User: The target is a SUKH-4 family immunity protein from Streptomyces: MPEGGVPHLVNSSVEAFVAFNRAYEEAATEAEAYEGPDDDLDEDGDLAMQAADALTEALLERFEMLDAEAVADENSFWHVAAEELGYGMNV

The starting binder is a nanobody: QVQLVESGGGLVQPGGSLRLSCAASGSSFERLSMGWYRQAPGKQRELVAHILSAGITVYADSVKGRFTISRDNAKNTVYLQMNSLKPEDTAVYYCNESRLVYDIRTGRPRFISDSWGQGTQVTVSS

Folding the sequences together gives this model.
Amino acid sequence: MPEGGVPHLVNSSVEAFVAFNRAYEEAATEAEAYEGPDDDLDEDGDLAMQAADALTEALLERFEMLDAEAVADENSFWHVAAEELGYGMNV
Amino acid sequence: QVQLVESGGGLVQPGGSLRLSCAASGSSFERLSMGWYRQAPGKQRELVAHILSAGITVYADSVKGRFTISRDNAKNTVYLQMNSLKPEDTAVYYCNESRLVYDIRTGRPRFISDSWGQGTQVTVSS
Repeated sequence: MPEGGVPHLVNSSVEAFVAFNRAYEEAATEAEAYEGPDDDLDEDGDLAMQAADALTEALLERFEMLDAEAVADENSFWHVAAEELGYGMNV
Repeated sequence: QVQLVESGGGLVQPGGSLRLSCAASGSSFERLSMGWYRQAPGKQRELVAHILSAGITVYADSVKGRFTISRDNAKNTVYLQMNSLKPEDTAVYYCNESRLVYDIRTGRPRFISDSWGQGTQVTVSS
């Protein structure tokens, strides 16, 4: 779940900001936090990492279609948020 | 509760192609993430390809460029198109419902498997 970001992070419009939040929340449903036993997890973490990376890339592509300026800088709030989603850092 | 039935396996010569199907029932298929695993004699089961509910796909290095996973939500079916088959691809192929999760203890993504099909045999031999 993204929060109010760094003060310089700006979407081009309020409509774009709302659209970004919706896209982010939809993408977040693809990867849930897991607190259960380790023995229930598959051993092939490489493919899971590929899926997480692909999730970030897909979200960034969607962000670019919605408001390219908001994600042009790799250090922007939304660019970082998309990357952190793929690494599970928004828990 | 999802029920999974694989089909499409068989005997094929090296270089040939097969298309596996996995029909799902008893659930909201469009929300499922699905994987294909395989198990060769004497080996551990391995994940071959996975497709998220949004259509994102990933592949094991051994099959990249040769196999394609896809889904048809209208038919509640996941497919595995297997081209340029090799003897090393001989195995029982299973589809399953598996979810991408983040293991909070390590901060790493992993898959967790919920439901399995019964498997379909693929044999690649001259």

How does it sit on the target?

Model: Every structure and effect here is computed, not measured, with outcomes reflecting how a prediction model rates the interface. Numbering is sequential along each chain, not by an antibody scheme.

CDR3 pairs its backbone with target loop residues Glu32, Tyr34 and Asp42, and covers the helix around target Ala48. CDR2 meets that helix and target Glu30.

User: What does p.Ser113Asn do in the binder?

Model: Ser113, in CDR3, hydrogen-bonds to target Asp42. The mutant ranks about level with the start, which remains the reference, meaning the best design so far. Asn113 instead pairs its backbone with target Asp40, perhaps an even trade.

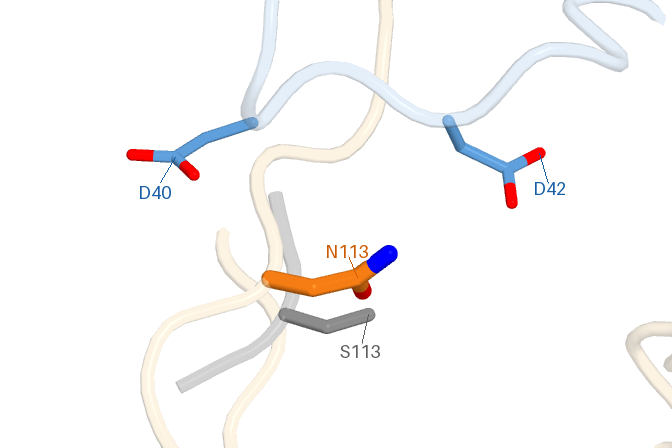
The p.Ser113Asn site, with the old side chain gray, the new one orange, and target Asp40 and Asp42 blue. Each close-up shows one of several predicted models, with close polar atoms joined by dashes; only those that persist from model to model count as bonds in the text.

User: And p.Tyr102Ser?

Model: Tyr102, in CDR3, rests against target Ala31, Ala52 and Gly86 through Gly88, and bonds to several target backbone groups. The mutation is predicted to improve binding and enters the reference. Ser102 keeps the backbone pairing with target Glu32 and Tyr34 but loses the ring's contacts. Those losses don't explain the gain; possibly the ring crowded this spot.

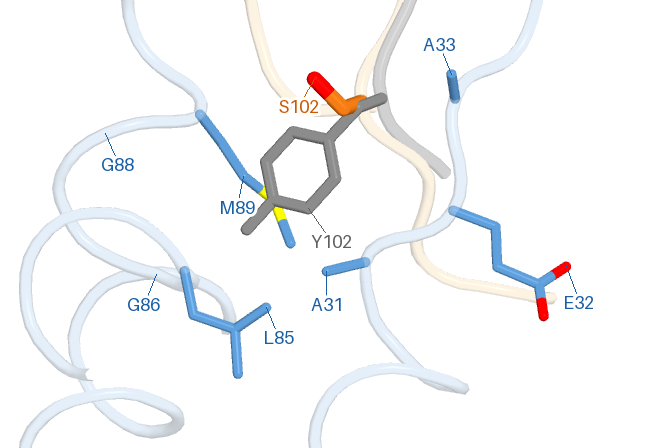
The p.Tyr102Ser site with target Ala31, Glu32, Gly86 and Gly88.

User: What about p.Asp103Glu/p.Arg105Tyr?

Model: In CDR3, Asp103 lies near the like-charged target Asp38, while Arg105 forms a salt bridge with it and bonds to target Gly36's backbone. The ranking hardly moves, so the reference stays. Glu103 touches target Leu41, and Tyr105 finds no lasting partner. Reduced repulsion may offset the lost bridge.

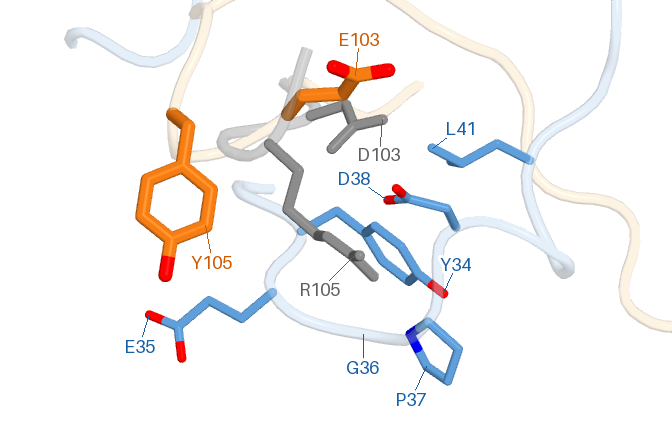
The p.Asp103Glu/p.Arg105Tyr sites with target Gly36, Asp38 and Leu41.

User: And p.Gly107Asn?

Model: Gly107, in CDR3, shares a backbone hydrogen bond with target Val91. The mutation is predicted to be harmless but isn't kept. Asn107 makes the same bond, which presumably depends little on the side chain.

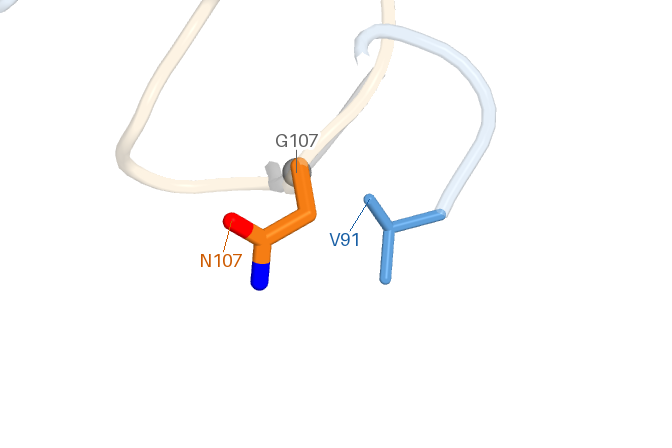
The p.Gly107Asn site with target Val91.

User: How does p.Ser53Ala/p.Leu100Asp fare?

Model: Ser53, in CDR2, hydrogen-bonds to target Glu30; Leu100, in CDR3, nestles against target Ala48, Ala51 and Met89. The pair is predicted to destabilize the complex severely. The mutant cannot be placed reliably, so its contacts are unknown. Removing a bonding hydroxyl or pushing a charge into a nonpolar patch could each be responsible.

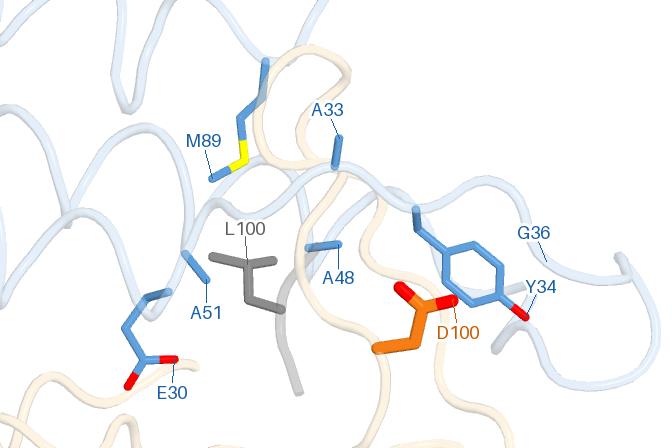
The p.Leu100Asp site, overlaid on the earlier pose, with target Ala48, Ala51 and Met89.

User: And p.Ser33Ala/p.Leu100Ile?

Model: Ser33, in CDR1, also hydrogen-bonds to target Glu30, and Leu100 covers that nonpolar patch. This mutant ranks far lower. Binder Ala33 loses the bond, and Ile100 retains only target Ala51. Isoleucine branches nearer the backbone and may fit poorly, though this pair cannot separate the causes.

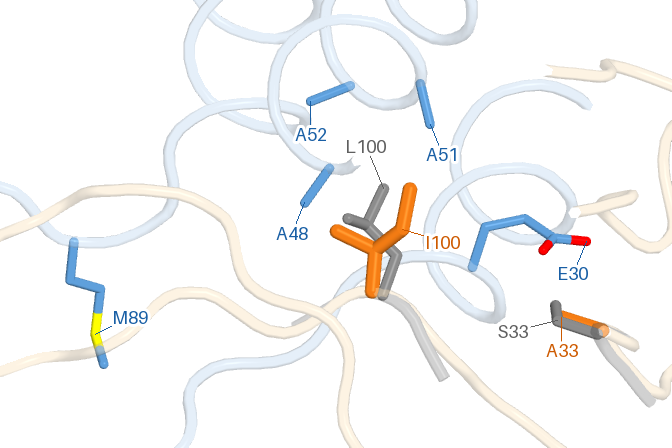
The p.Ser33Ala/p.Leu100Ile sites with target Glu30, Ala48, Ala51 and Met89.

User: What about p.Ser33Ala/p.Ile56Val?

Model: Ser33 bonds to target Glu30, while Ile56, in CDR2, lies against target Ala54, Leu55 and Ala58. The prediction is about even, leaving the reference unchanged. Binder Ala33 only grazes target Glu30, and Val56 keeps just target Ala54. Since losing Ser33 is tolerated here, p.Leu100Ile probably drove the previous drop.

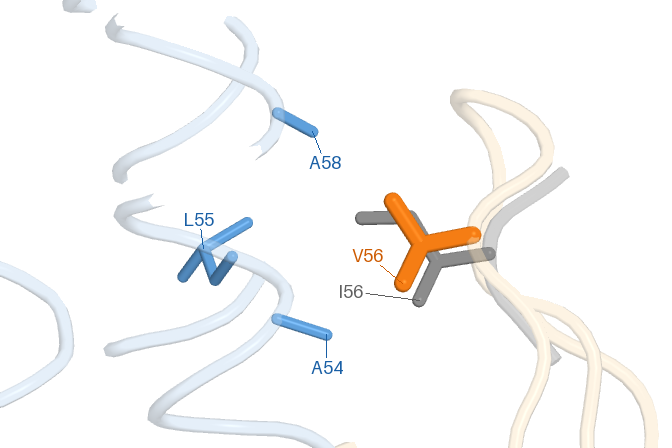
The p.Ile56Val site with target Ala54, Leu55 and Ala58.

User: And p.Ser33Tyr?

Model: This replaces the same small partner of target Glu30 with an aromatic ring. It is predicted to impair binding. Tyr33 leans on target Glu30 and bonds to its backbone and that of neighbouring Thr29, so the contacts don't explain the decline. With alanine tolerated, bulk is a plausible cause.

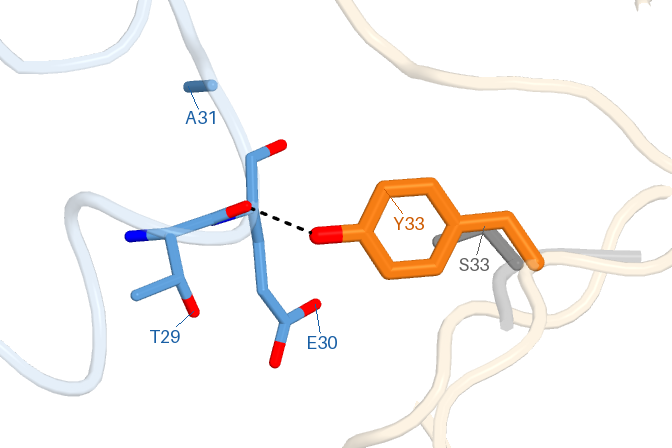
The p.Ser33Tyr site with target Thr29, Glu30 and Ala31.

User: What does p.Phe111Gly do?

Model: Phe111, in CDR3, pairs its backbone with target Asp42 and covers target Leu47 and Ala48. The mutant comes out far behind in the prediction, with no dependable placement. Glycine probably both removes a hydrophobic anchor and loosens the loop.

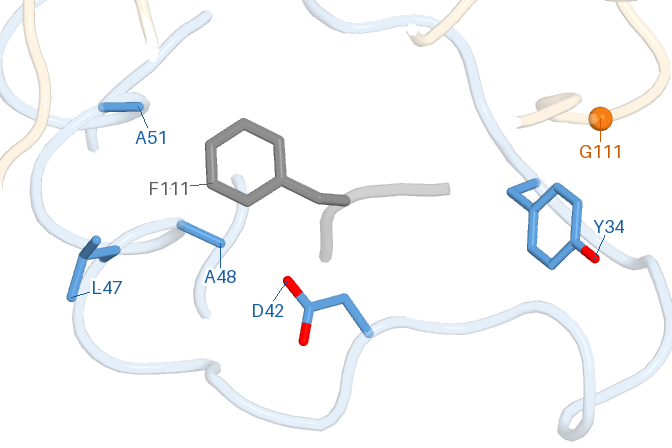
The p.Phe111Gly site, overlaid on the earlier pose, with target Asp42, Leu47 and Ala48.

User: And p.Ala54Ser/p.Val58Thr?

Model: In the binder's CDR2, Ala54 brushes target Glu30, and Val58 contacts target Gln50 and Ala51. The pair is predicted to stabilize the complex and joins Ser102 in the reference. Ser54 hydrogen-bonds to target Glu30 through both backbone and side chain, while binder Ser33 lets go of it. Thr58 keeps valine's contacts. A hydroxyl suits that carboxylate and may explain the gain, but neither mutation appears alone.

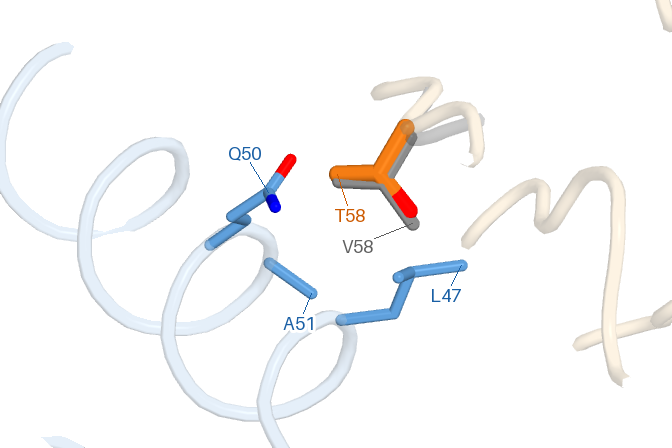
The p.Val58Thr site with target Leu47, Gln50 and Ala51.

User: How about p.Arg105Glu/p.Arg110Tyr?

Model: Arg105 engages target Asp38 and Gly36; Arg110, also in CDR3, lies along target Leu41 and bonds to target Asp42's backbone. The mutant ranks lower. Glu105 has no stable contact, and Tyr110 keeps the packing without the bond. Losing two positive charges and adding a negative one probably suits this acidic stretch poorly.

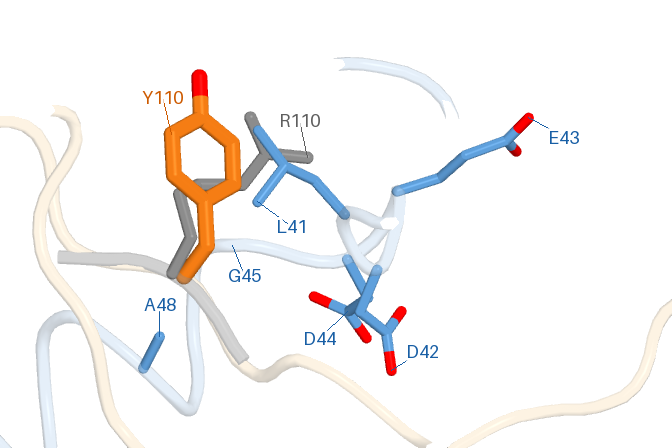
The p.Arg110Tyr site with target Leu41, Asp42 and Glu43.

User: And p.Leu52Tyr/p.Leu100Val?

Model: Leu52, in CDR2, touches target Glu30, and Leu100 now sits among target Ala31, Ala48, Ala51 and Ala52. The pair is predicted to be harmful. Tyr52 adds contacts with target Ala51 and Leu55, but Val100 merely skims the patch. Valine's shorter reach is a likely cause, although the tyrosine may contribute.

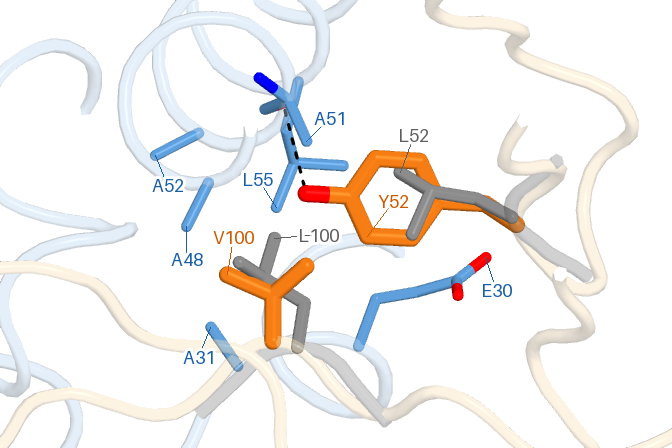
The p.Leu52Tyr/p.Leu100Val sites with target Glu30, Ala48, Ala51 and Leu55.

User: What about p.Arg108Lys/p.Pro109Val?

Model: In CDR3, Arg108 lightly brushes target Met49, Gly86 and Tyr87, while Pro109 fits against those and target Ala48 and Ala52. The pair is predicted to impair binding greatly. Lys108 holds no contact, Val109 loses target Gly86 and Tyr87, and binder Ser54 and Ser102 each lose a hydrogen bond. Proline's rigid ring may shape the loop, though its effect isn't isolated.

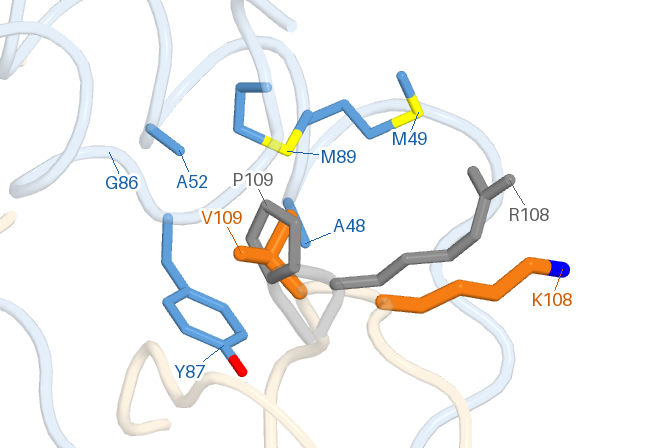
The p.Arg108Lys/p.Pro109Val sites with target Met49, Ala52, Gly86 and Tyr87.

User: And p.Val101Trp/p.Arg105Ala?

Model: Val101, in CDR3, touches target Tyr34, and Arg105 bridges to target Asp38. This mutant ranks much lower. Trp101 spreads over target Glu32, Ala33 and Tyr34, while Ala105 loses contact. An earlier mutant lost the same bridge without falling behind, so tryptophan's bulk is suspect, though Glu103 may have compensated there.

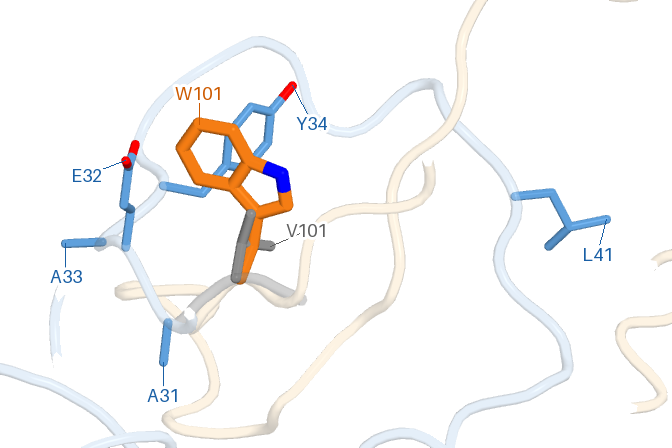
The p.Val101Trp site with target Glu32, Ala33 and Tyr34.

User: What does p.Ser113Asn do in the current reference?

Model: Here too, Ser113 hydrogen-bonds to target Asp42. The mutation is predicted to be neutral and isn't kept. Asn113 only grazes target Asp40 and Asp42, suggesting that the serine's bond is dispensable.

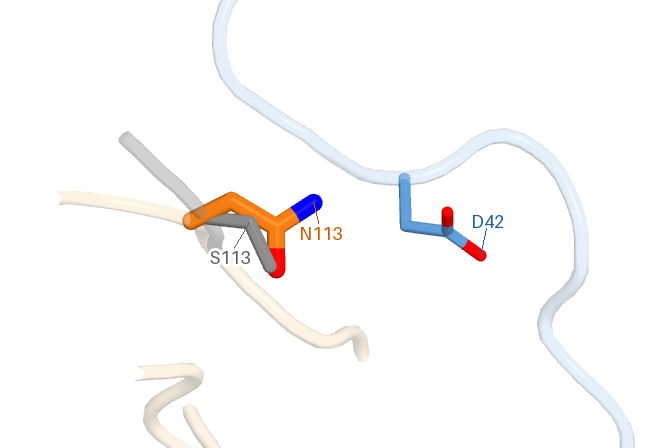
The p.Ser113Asn site with target Asp42.

User: And p.Thr58Val/p.Ile104Leu?

Model: Thr58 contacts target Gln50 and Ala51; Ile104, in CDR3, lies along target Ala33, Tyr34 and Glu35. The mutant ranks about the same, so the reference stands. Val58 keeps threonine's contacts and adds target Leu47, while Leu104 shifts its packing but preserves the backbone bond to target Tyr34. Restoring valine without apparent cost hints that Ser54 mattered more in the earlier gain.

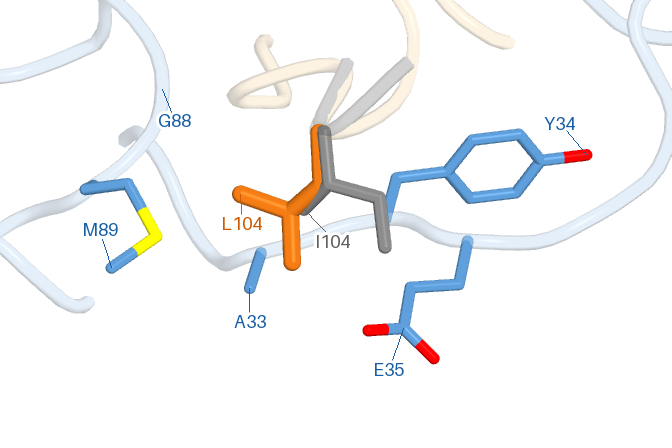
The p.Ile104Leu site with target Ala33, Tyr34, Glu35 and Gly88.

User: Which design ranks highest overall?

Model: The one carrying p.Ala54Ser/p.Val58Thr/p.Tyr102Ser. It comes out ahead of the start, with moderate confidence in its predicted interface.

Its sequence is: QVQLVESGGGLVQPGGSLRLSCAASGSSFERLSMGWYRQAPGKQRELVAHILSSGITTYADSVKGRFTISRDNAKNTVYLQMNSLKPEDTAVYYCNESRLVSDIRTGRPRFISDSWGQGTQVTVSS

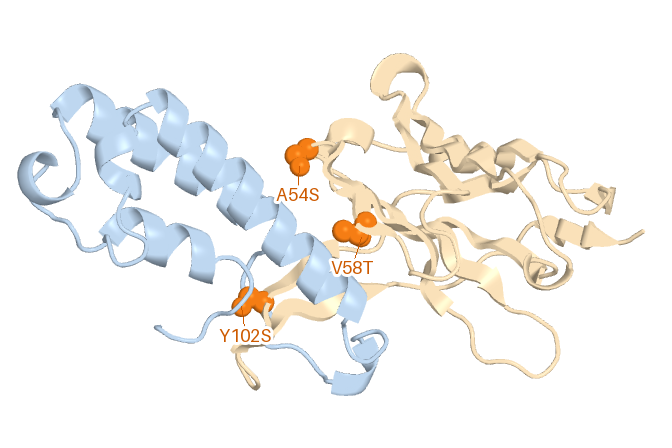
The whole final complex, with the target pale blue, the binder pale orange and the side chains that differ from the start as orange spheres.

User: What does this target want from a binder?

Model: The predictions favor a CDR3 that pairs its backbone with target Glu32, Tyr34 and Asp42 and lays hydrophobic side chains over the alanine-rich helix. Binder Phe111 has the most direct support; leucine at 100 and proline at 109 also look important, though only from paired mutations.

They also favor serine over tyrosine at binder position 102, small hydrogen-bond donors at 53 and 54 facing target Glu30, and probably arginines at 105 and 110 beside the acidic stretch. Binder positions 56, 58, 104, 107 and 113 tolerate the modest changes tried.

The predictions argue against stripping the ring from binder position 111, adding bulk at 33 and perhaps 101, placing charged or beta-branched residues at 100, and adding negative charge near target Asp38.